Side-chain substitutions in a minibinder against an Escherichia coli oxidoreductase

The target was an NAD(P)H oxidoreductase from Escherichia coli, possibly a single domain of it. Its binding site combined the face of a helix with neighboring strands and loops, and the binder was a helical protein of 88 residues.

Target sequence: MQSERIYLVWAHPRHDSLTAHIADAIHQRAMERKIQVTELDLYRRNFNPVMTSEDEPDWKNMDKRYSPEVHQLYSELLEHDTLVVVFPLWWYSFPAMLKGYIDRVLMNPLMILVKIIKLRWIHILS

Starting binder sequence: HRYSEEEVEALFREFERLSAGFRSREDVRQAMRKAAELSERDPEVAMQFVSLIAHGADHRLPPFTDGEDPELAAVANRIIDRFLDSLQ

Computed backbone of the complex, before any changes:
Amino acid sequence: MQSERIYLVWAHPRHDSLTAHIADAIHQRAMERKIQVTELDLYRRNFNPVMTSEDEPDWKNMDKRYSPEVHQLYSELLEHDTLVVVFPLWWYSFPAMLKGYIDRVLMNPLMILVKIIKLRWIHILS
Amino acid sequence: HRYSEEEVEALFREFERLSAGFRSREDVRQAMRKAAELSERDPEVAMQFVSLIAHGADHRLPPFTDGEDPELAAVANRIIDRFLDSLQ
Repeated sequence: MQSERIYLVWAHPRHDSLTAHIADAIHQRAMERKIQVTELDLYRRNFNPVMTSEDEPDWKNMDKRYSPEVHQLYSELLEHDTLVVVFPLWWYSFPAMLKGYIDRVLMNPLMILVKIIKLRWIHILS
Repeated sequence: HRYSEEEVEALFREFERLSAGFRSREDVRQAMRKAAELSERDPEVAMQFVSLIAHGADHRLPPFTDGEDPELAAVANRIIDRFLDSLQ
């Protein structure tokens, strides 16, 4: 049985976008190949991209408690070894929704305990 | 091994020219076959070119479904499969 676990993050305001289509294609092929995939659709999850003092990284206090949303997303990542991120490239950069995920979750000190060993970024030109 | 940044830049410009000139589904199939060749060496880069090809097709050709062009669908799936293989 395949033990791989992919956390597939994608970000686009529209579900009929090319970004969504590419994410769906990856998800469907992985399912057919019996690869376990958890999908995070940042827009439909209503993820909050805004950094607050509650979620500011505190590398000097490893016991700091962060917002419930950050802890929930962190707990989802714990069971995965691969992170695939699909997004439109807007103004040579990440969409604000994805940048917020990077800031609040991926750059959080809680990530020290996450065992992600593979990280892949797929950007779509717009 | 993987393509260098300079090689990727040159390939990107080539695929950008190809996608800008699409006039038929055969043009799209040829570009996708070329991306499939790249996927053997660098699956991540090949995935970027799938998105560029799809962007060009969407802008220049009438929409079509996987059932309307099963060979194109199979080539795209082969690239995705190699991408998934590279994650293992």

On the target, the helical part of the site ran from Leu18 through Ile22 and Ile26 to Arg29 and Arg33, beside a stretch from Lys118 to Ser126. The binder met it mainly with its third and fourth helices. All structures and binding outcomes here were computational estimates, and none was measured. Each mutant was compared with the parent sequence, meaning the best design up to that point.

The first mutant carried Q48R. Gln48, in the binder's third helix, lay against target His123 and hydrogen-bonded to it. The mutant came out behind in the prediction and was set aside. Arginine still touched His123 but bonded to its backbone, suggesting that the longer, charged side chain could not reproduce the fit of the glutamine amide.

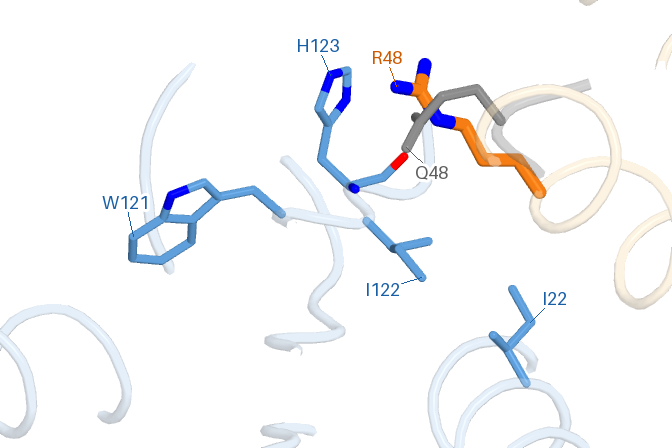
Q48R beside target Ile22, Trp121, Ile122 and His123, with the old side chain in gray, the new one in orange and target residues in blue. Throughout, dashed lines are the polar contacts of just the one model drawn; the text goes by what most predictions agree on, which may be fewer bonds.

L38I altered a leucine in the second helix that had no stable contact with the target. This substitution was expected to enhance affinity, and it entered the parent sequence. Isoleucine made no stable contact either, so any benefit was presumably indirect, perhaps through packing within the binder.

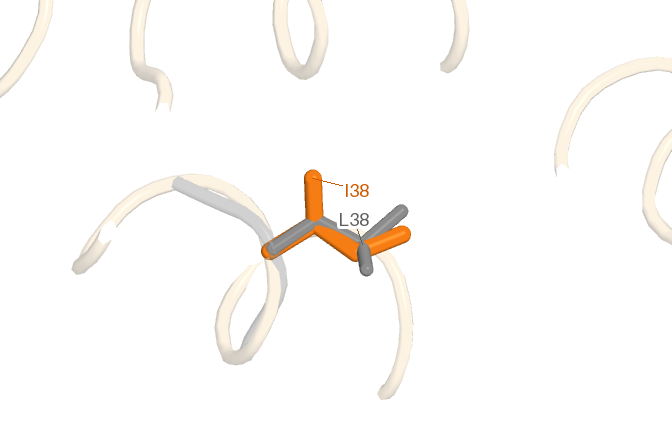
L38I, with no target residue near enough to be drawn.

Q48L and Q88Y were tested together. In the parent sequence, Gln48 hydrogen-bonded to target His123 and the backbone of Trp121, while the terminal Gln88 bonded through its backbone to target Lys118. The pair fell far behind in the prediction. No reliable binding arrangement emerged, so new contacts could not be read. Leucine lacks hydrogen-bonding groups on its side chain, but this mutant could not separate that loss from the effect of tyrosine.

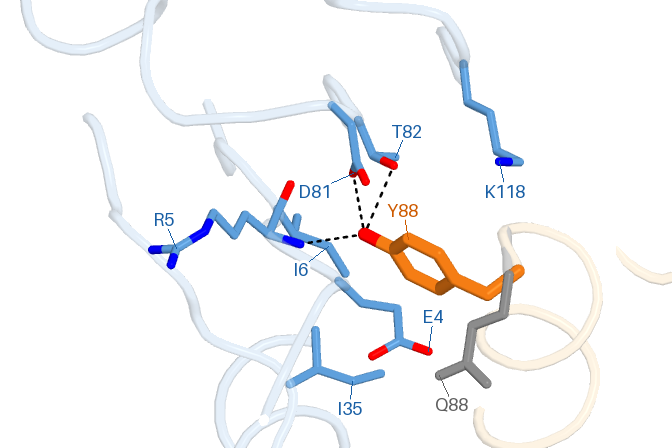
Q88Y among target residues including Glu4, Ile6, Ile35 and Lys118.

Next came M47L, at a third-helix methionine that rested on target Ile26 and Ile122. A large reduction in affinity was predicted. Leucine touched only Ile122, and binder Ser51 lost its hydrogen bond to the backbone of target His123. The long, flexible methionine probably bridged helix and strand in a way that the shorter, branched leucine could not.

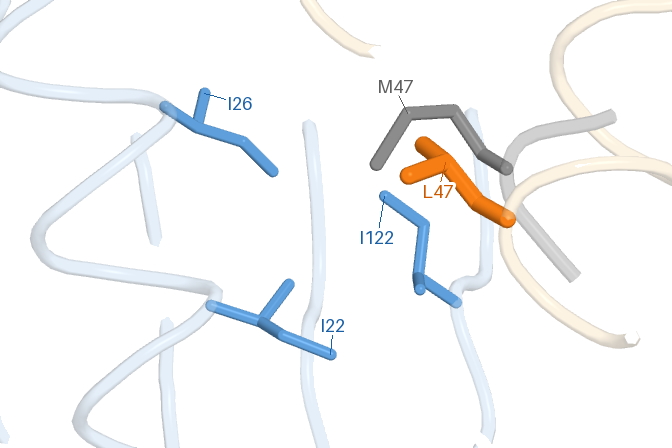
M47L with target Ile22, Ile26 and Ile122.

Another mutant combined A54L, at a third-helix alanine touching target Leu18, with D66N, at a loop aspartate with no steady target contact. It came out behind the parent sequence in the prediction. Leu54 still met Leu18, and Asn66 remained unengaged. Extra bulk at 54 or the lost charge at 66 might have been responsible, but the contacts did not settle the matter.

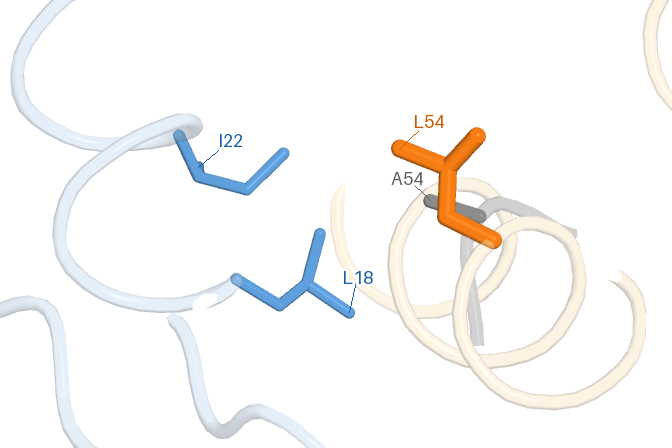
A54L next to target Leu18 and Ile22.

N77E and D81T both lay in the fourth helix, where Asn77 leaned on target Arg29 and Asp81 formed salt bridges with target Arg29 and Arg33. Together they were expected to reduce affinity sharply. Glu77 made its own salt bridge to Arg29, but Thr81 only grazed the arginines. The binder shifted, and its Gln48 and Ser51 lost their bonds to target His123. A carboxylate at 77 apparently could not replace one placed to serve both arginines, although neither substitution was tested alone.

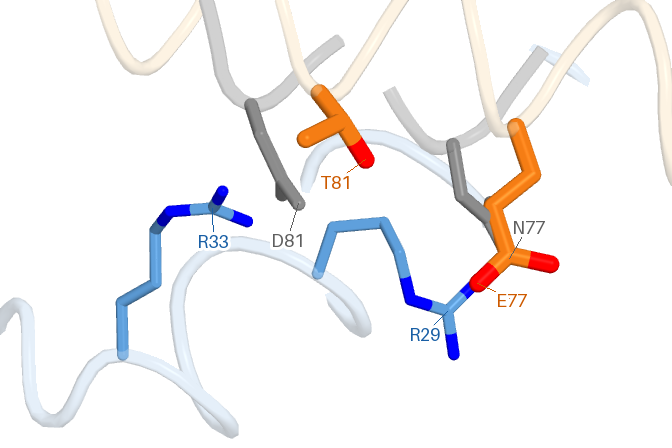
N77E and D81T facing target Arg29 and Arg33.

H55M was paired with Q88H. Binder His55, in the third helix, touched target Ser126, and Gln88 had its backbone bond to target Lys118. The prediction placed this mutant behind. Met55 lay instead against target Ser17, Leu18 and His21, while His88 hydrogen-bonded to target Glu4. Binder Gln48 and Ser51 again lost their bonds to target His123, and the new contacts seemingly did not compensate.

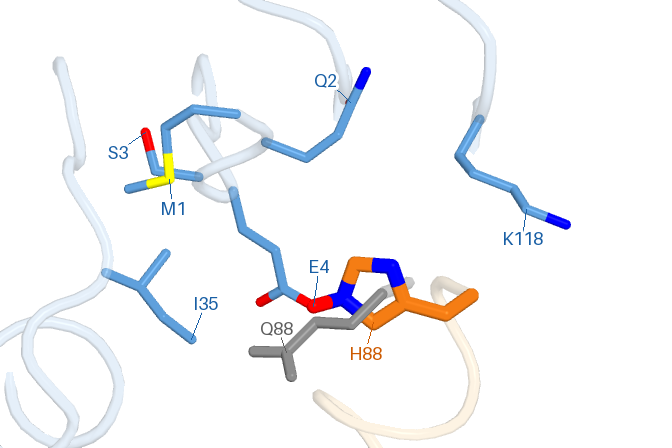
Q88H near target residues including Gln2, Glu4, Ile35 and Lys118.

S51P replaced the third-helix serine that hydrogen-bonded to the backbone of target His123. Predicted affinity dropped steeply. Proline pressed against target Ile122, His123 and Ile124, but binder Met47 lost touch with target Ile26. Because proline lacks the amide hydrogen needed within a helix, it probably distorted this part of the binder.

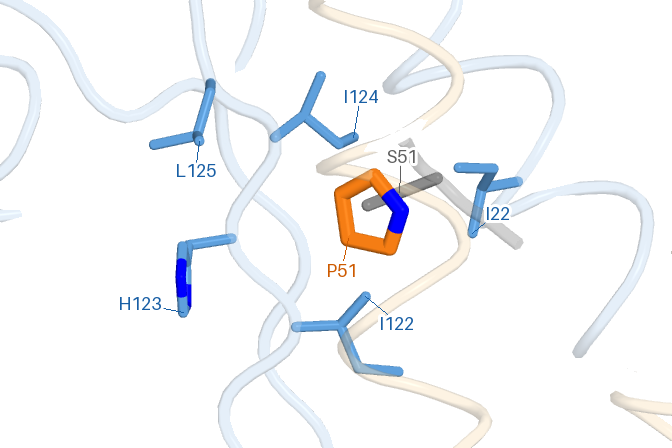
S51P with target Ile22 and the stretch from Ile122 to Leu125.

S51A changed the same serine, again removing the hydroxyl available to the target His123 backbone. This mutant came out ahead in the prediction and became the parent sequence. Alanine only brushed target Leu18, Ile22 and Ile122 through Ile124. The serine's bond was thus dispensable, and a small, helix-favoring side chain probably suited these largely nonpolar surroundings better. This also pointed to proline's shape as the likely problem in S51P.

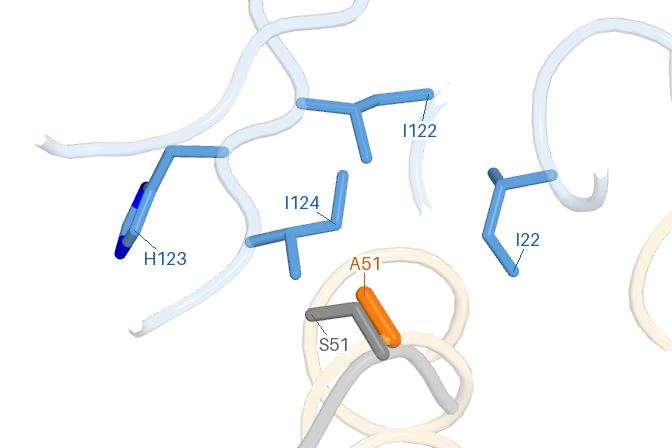
S51A with target Ile22, Ile122, His123 and Ile124.

D69H changed a loop aspartate that had no lasting target contact. It was expected to reduce affinity greatly. Histidine did not engage the target either, yet binder Gln48 lost its hydrogen bonds to target His123. The contacts did not explain how the effect traveled, though a change in the loop's conformation was possible.

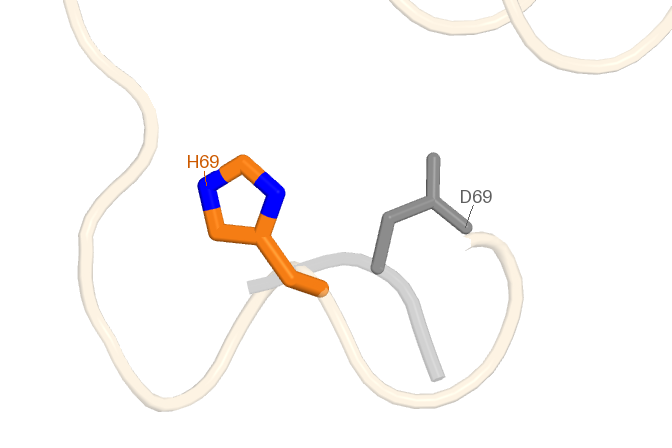
D69H, with no target residue close enough to appear.

The following mutant joined Q48F to S86Q. Binder Gln48 bonded to both the side chain and backbone of target His123, whereas Ser86, in the fourth helix, skimmed target Lys118 and Arg120. The combination finished far behind in the prediction. Phe48 lay on target His123 and Ile124 without hydrogen bonds, and Gln86 merely grazed Lys118. The binder moved, with Leu52 and His55 leaving target Leu125. The bulky ring was a plausible cause, but its effect was not isolated.

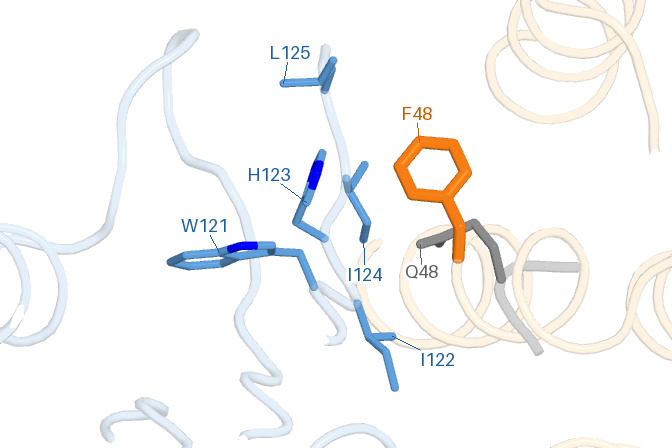
Q48F alongside target Trp121 through Leu125.

E16A removed a first-helix glutamate that made no consistent contact with the target. The mutant was expected to reduce affinity. Alanine likewise made none, and the interface offered no explanation.

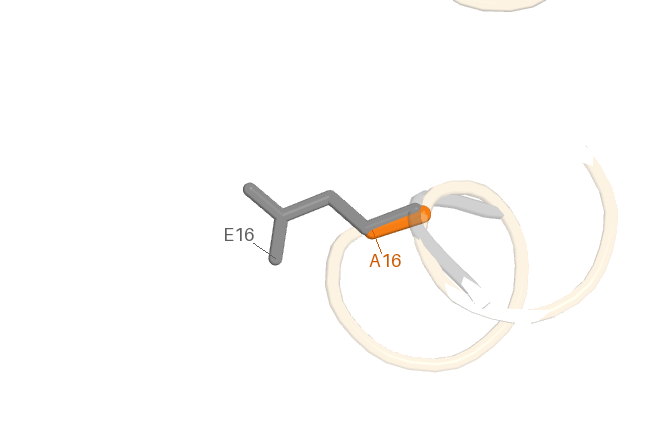
E16A, with no target residue within drawing range.

E26G, in the binder's second helix, was combined with V50A, in its third. Neither original residue touched the target steadily. In the prediction, the pair trailed by a wide margin. Gly26 stayed unengaged and Ala50 brushed target Ile22. Binder Met47 left target Ile26, while Gln48 moved from target His123 toward Trp121 and Ile122. Glycine may have loosened a helix, or the smaller alanine may have weakened local packing.

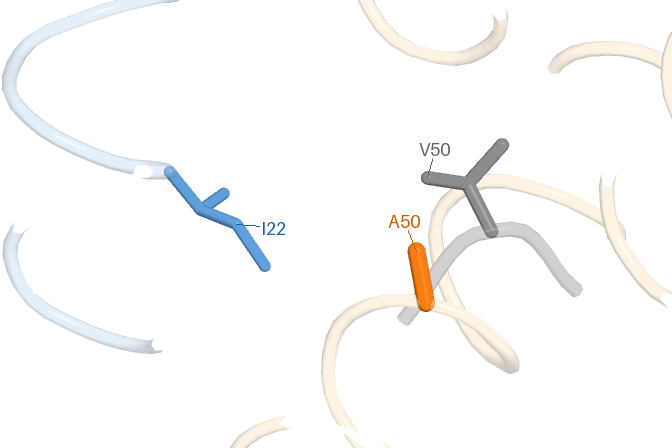
V50A near target Ile22.

F12R and A76R placed arginines in the first and fourth helices, at positions with no stable target contact in the parent sequence. The mutant was expected to enhance affinity, and both substitutions were carried forward. Arg12 made no steady contact, Arg76 just reached target Ala25, and binder Leu52 lost its contact with target Leu125. These changes did not account for the gain, and neither arginine could be credited alone.

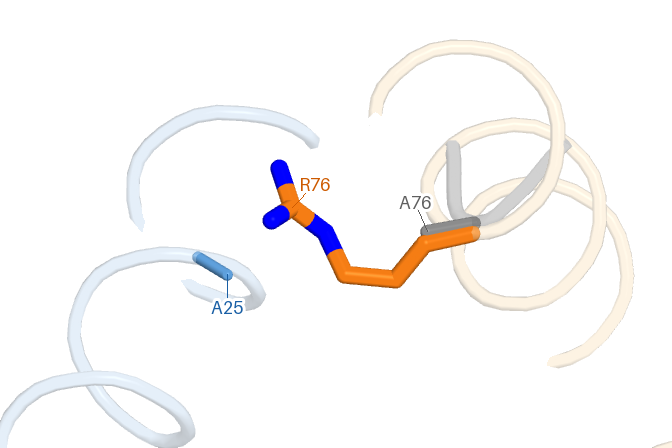
A76R near target Ala25.

Q48L was then tried by itself, replacing the glutamine bonded to the side chain and backbone of target His123. It came out far behind in the prediction. Leucine lay against target Ile122 and His123 without hydrogen bonds, and binder Ala54 lost contact with target Leu18. Nonpolar contact appeared to be a poor replacement for the amide, consistent with the earlier leucine and phenylalanine mutants.

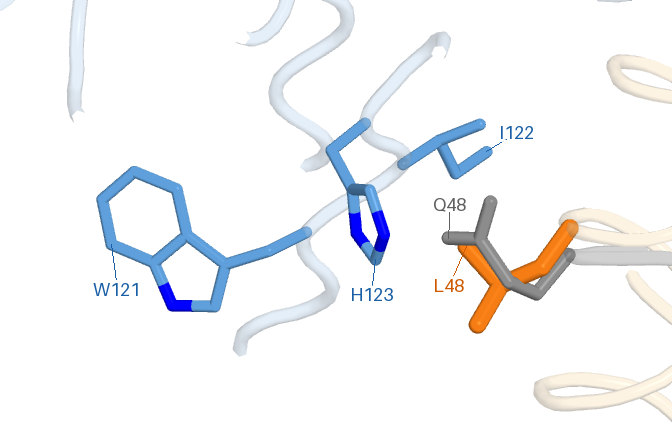
Q48L beside target Trp121, Ile122 and His123.

Q48K changed that glutamine again, this time with L87V, at a fourth-helix leucine that sat on target Thr82 and Arg120 and bonded through its backbone to target Lys118. A large loss of affinity was expected. Valine preserved those contacts, but Lys48 touched target His123 without bonding to it, and binder His55 released target Leu125. Position 48 was the likelier cause, though valine may have contributed. Of the mutants at 48, only Q48R had retained a hydrogen bond to His123, and its predicted loss was the mildest.

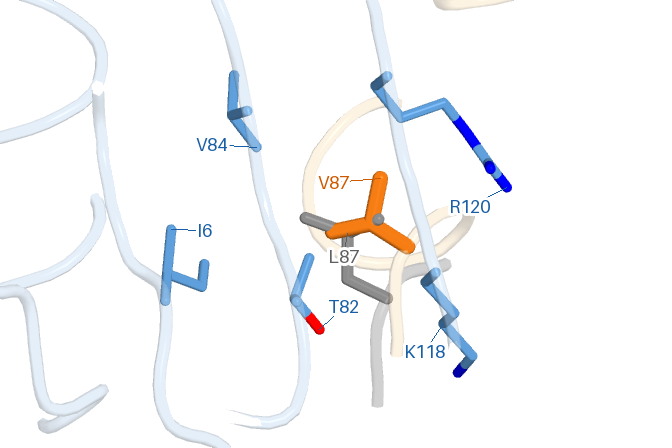
L87V among target Ile6, Thr82, Val84, Lys118 and Arg120.

S86D altered the fourth-helix serine, which now only grazed target Lys118. The mutant came out about level in the prediction, and the parent sequence was retained. Aspartate formed a salt bridge with target Arg120, while binder Met47 lost contact with target Ile26. The changes may have canceled, or the bridge may have added little because binder Glu44 already paired with that arginine.

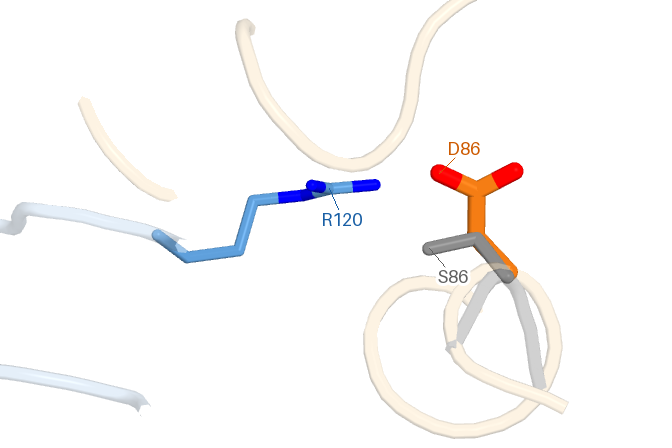
S86D next to target Arg120.

The best design overall carried F12R, L38I, S51A and A76R. It came out far ahead of the starting binder in the prediction, with a confidently modelled interface.

Final binder sequence: HRYSEEEVEALRREFERLSAGFRSREDVRQAMRKAAEISERDPEVAMQFVALIAHGADHRLPPFTDGEDPELAAVRNRIIDRFLDSLQ

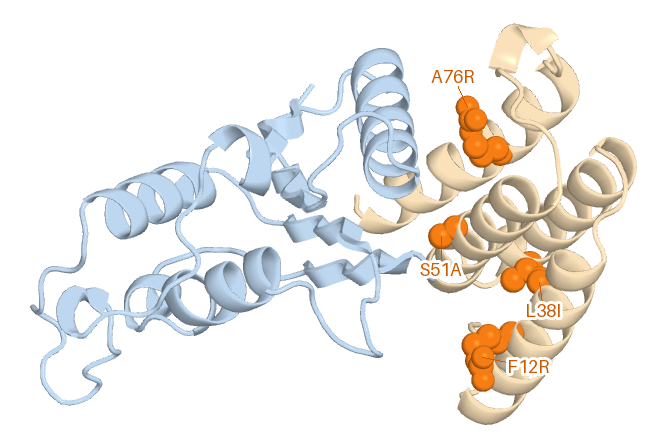
The final complex, with the target in pale blue, the binder in pale orange and side chains that differ from the start as orange spheres.

For this target, the predictions favored a third helix with glutamine at 48 to hydrogen-bond with target His123, methionine at 47 to span target Ile26 and Ile122, and a small, helix-compatible alanine at 51. Binder Ala54 and His55 extended this surface to target Leu18 and Leu125, respectively. In the fourth helix, the favored design presented Asp81 to target Arg29 and Arg33, supported by Asp85. Its nonpolar Ile80 and Leu84 covered the target helix, and Phe83 and Leu87 covered the strands, although most of these residues were never varied individually.

The predictions disfavored nonpolar or positively charged replacements at binder position 48, leucine at 47, proline at 51 and the paired change that moved the negative charge from 81 to 77. They also disfavored E16A and D69H, despite the lack of steady target contact at either position. Overall, they favored preserving the central contacts and refining the residues around them over simply adding bulk or another salt bridge.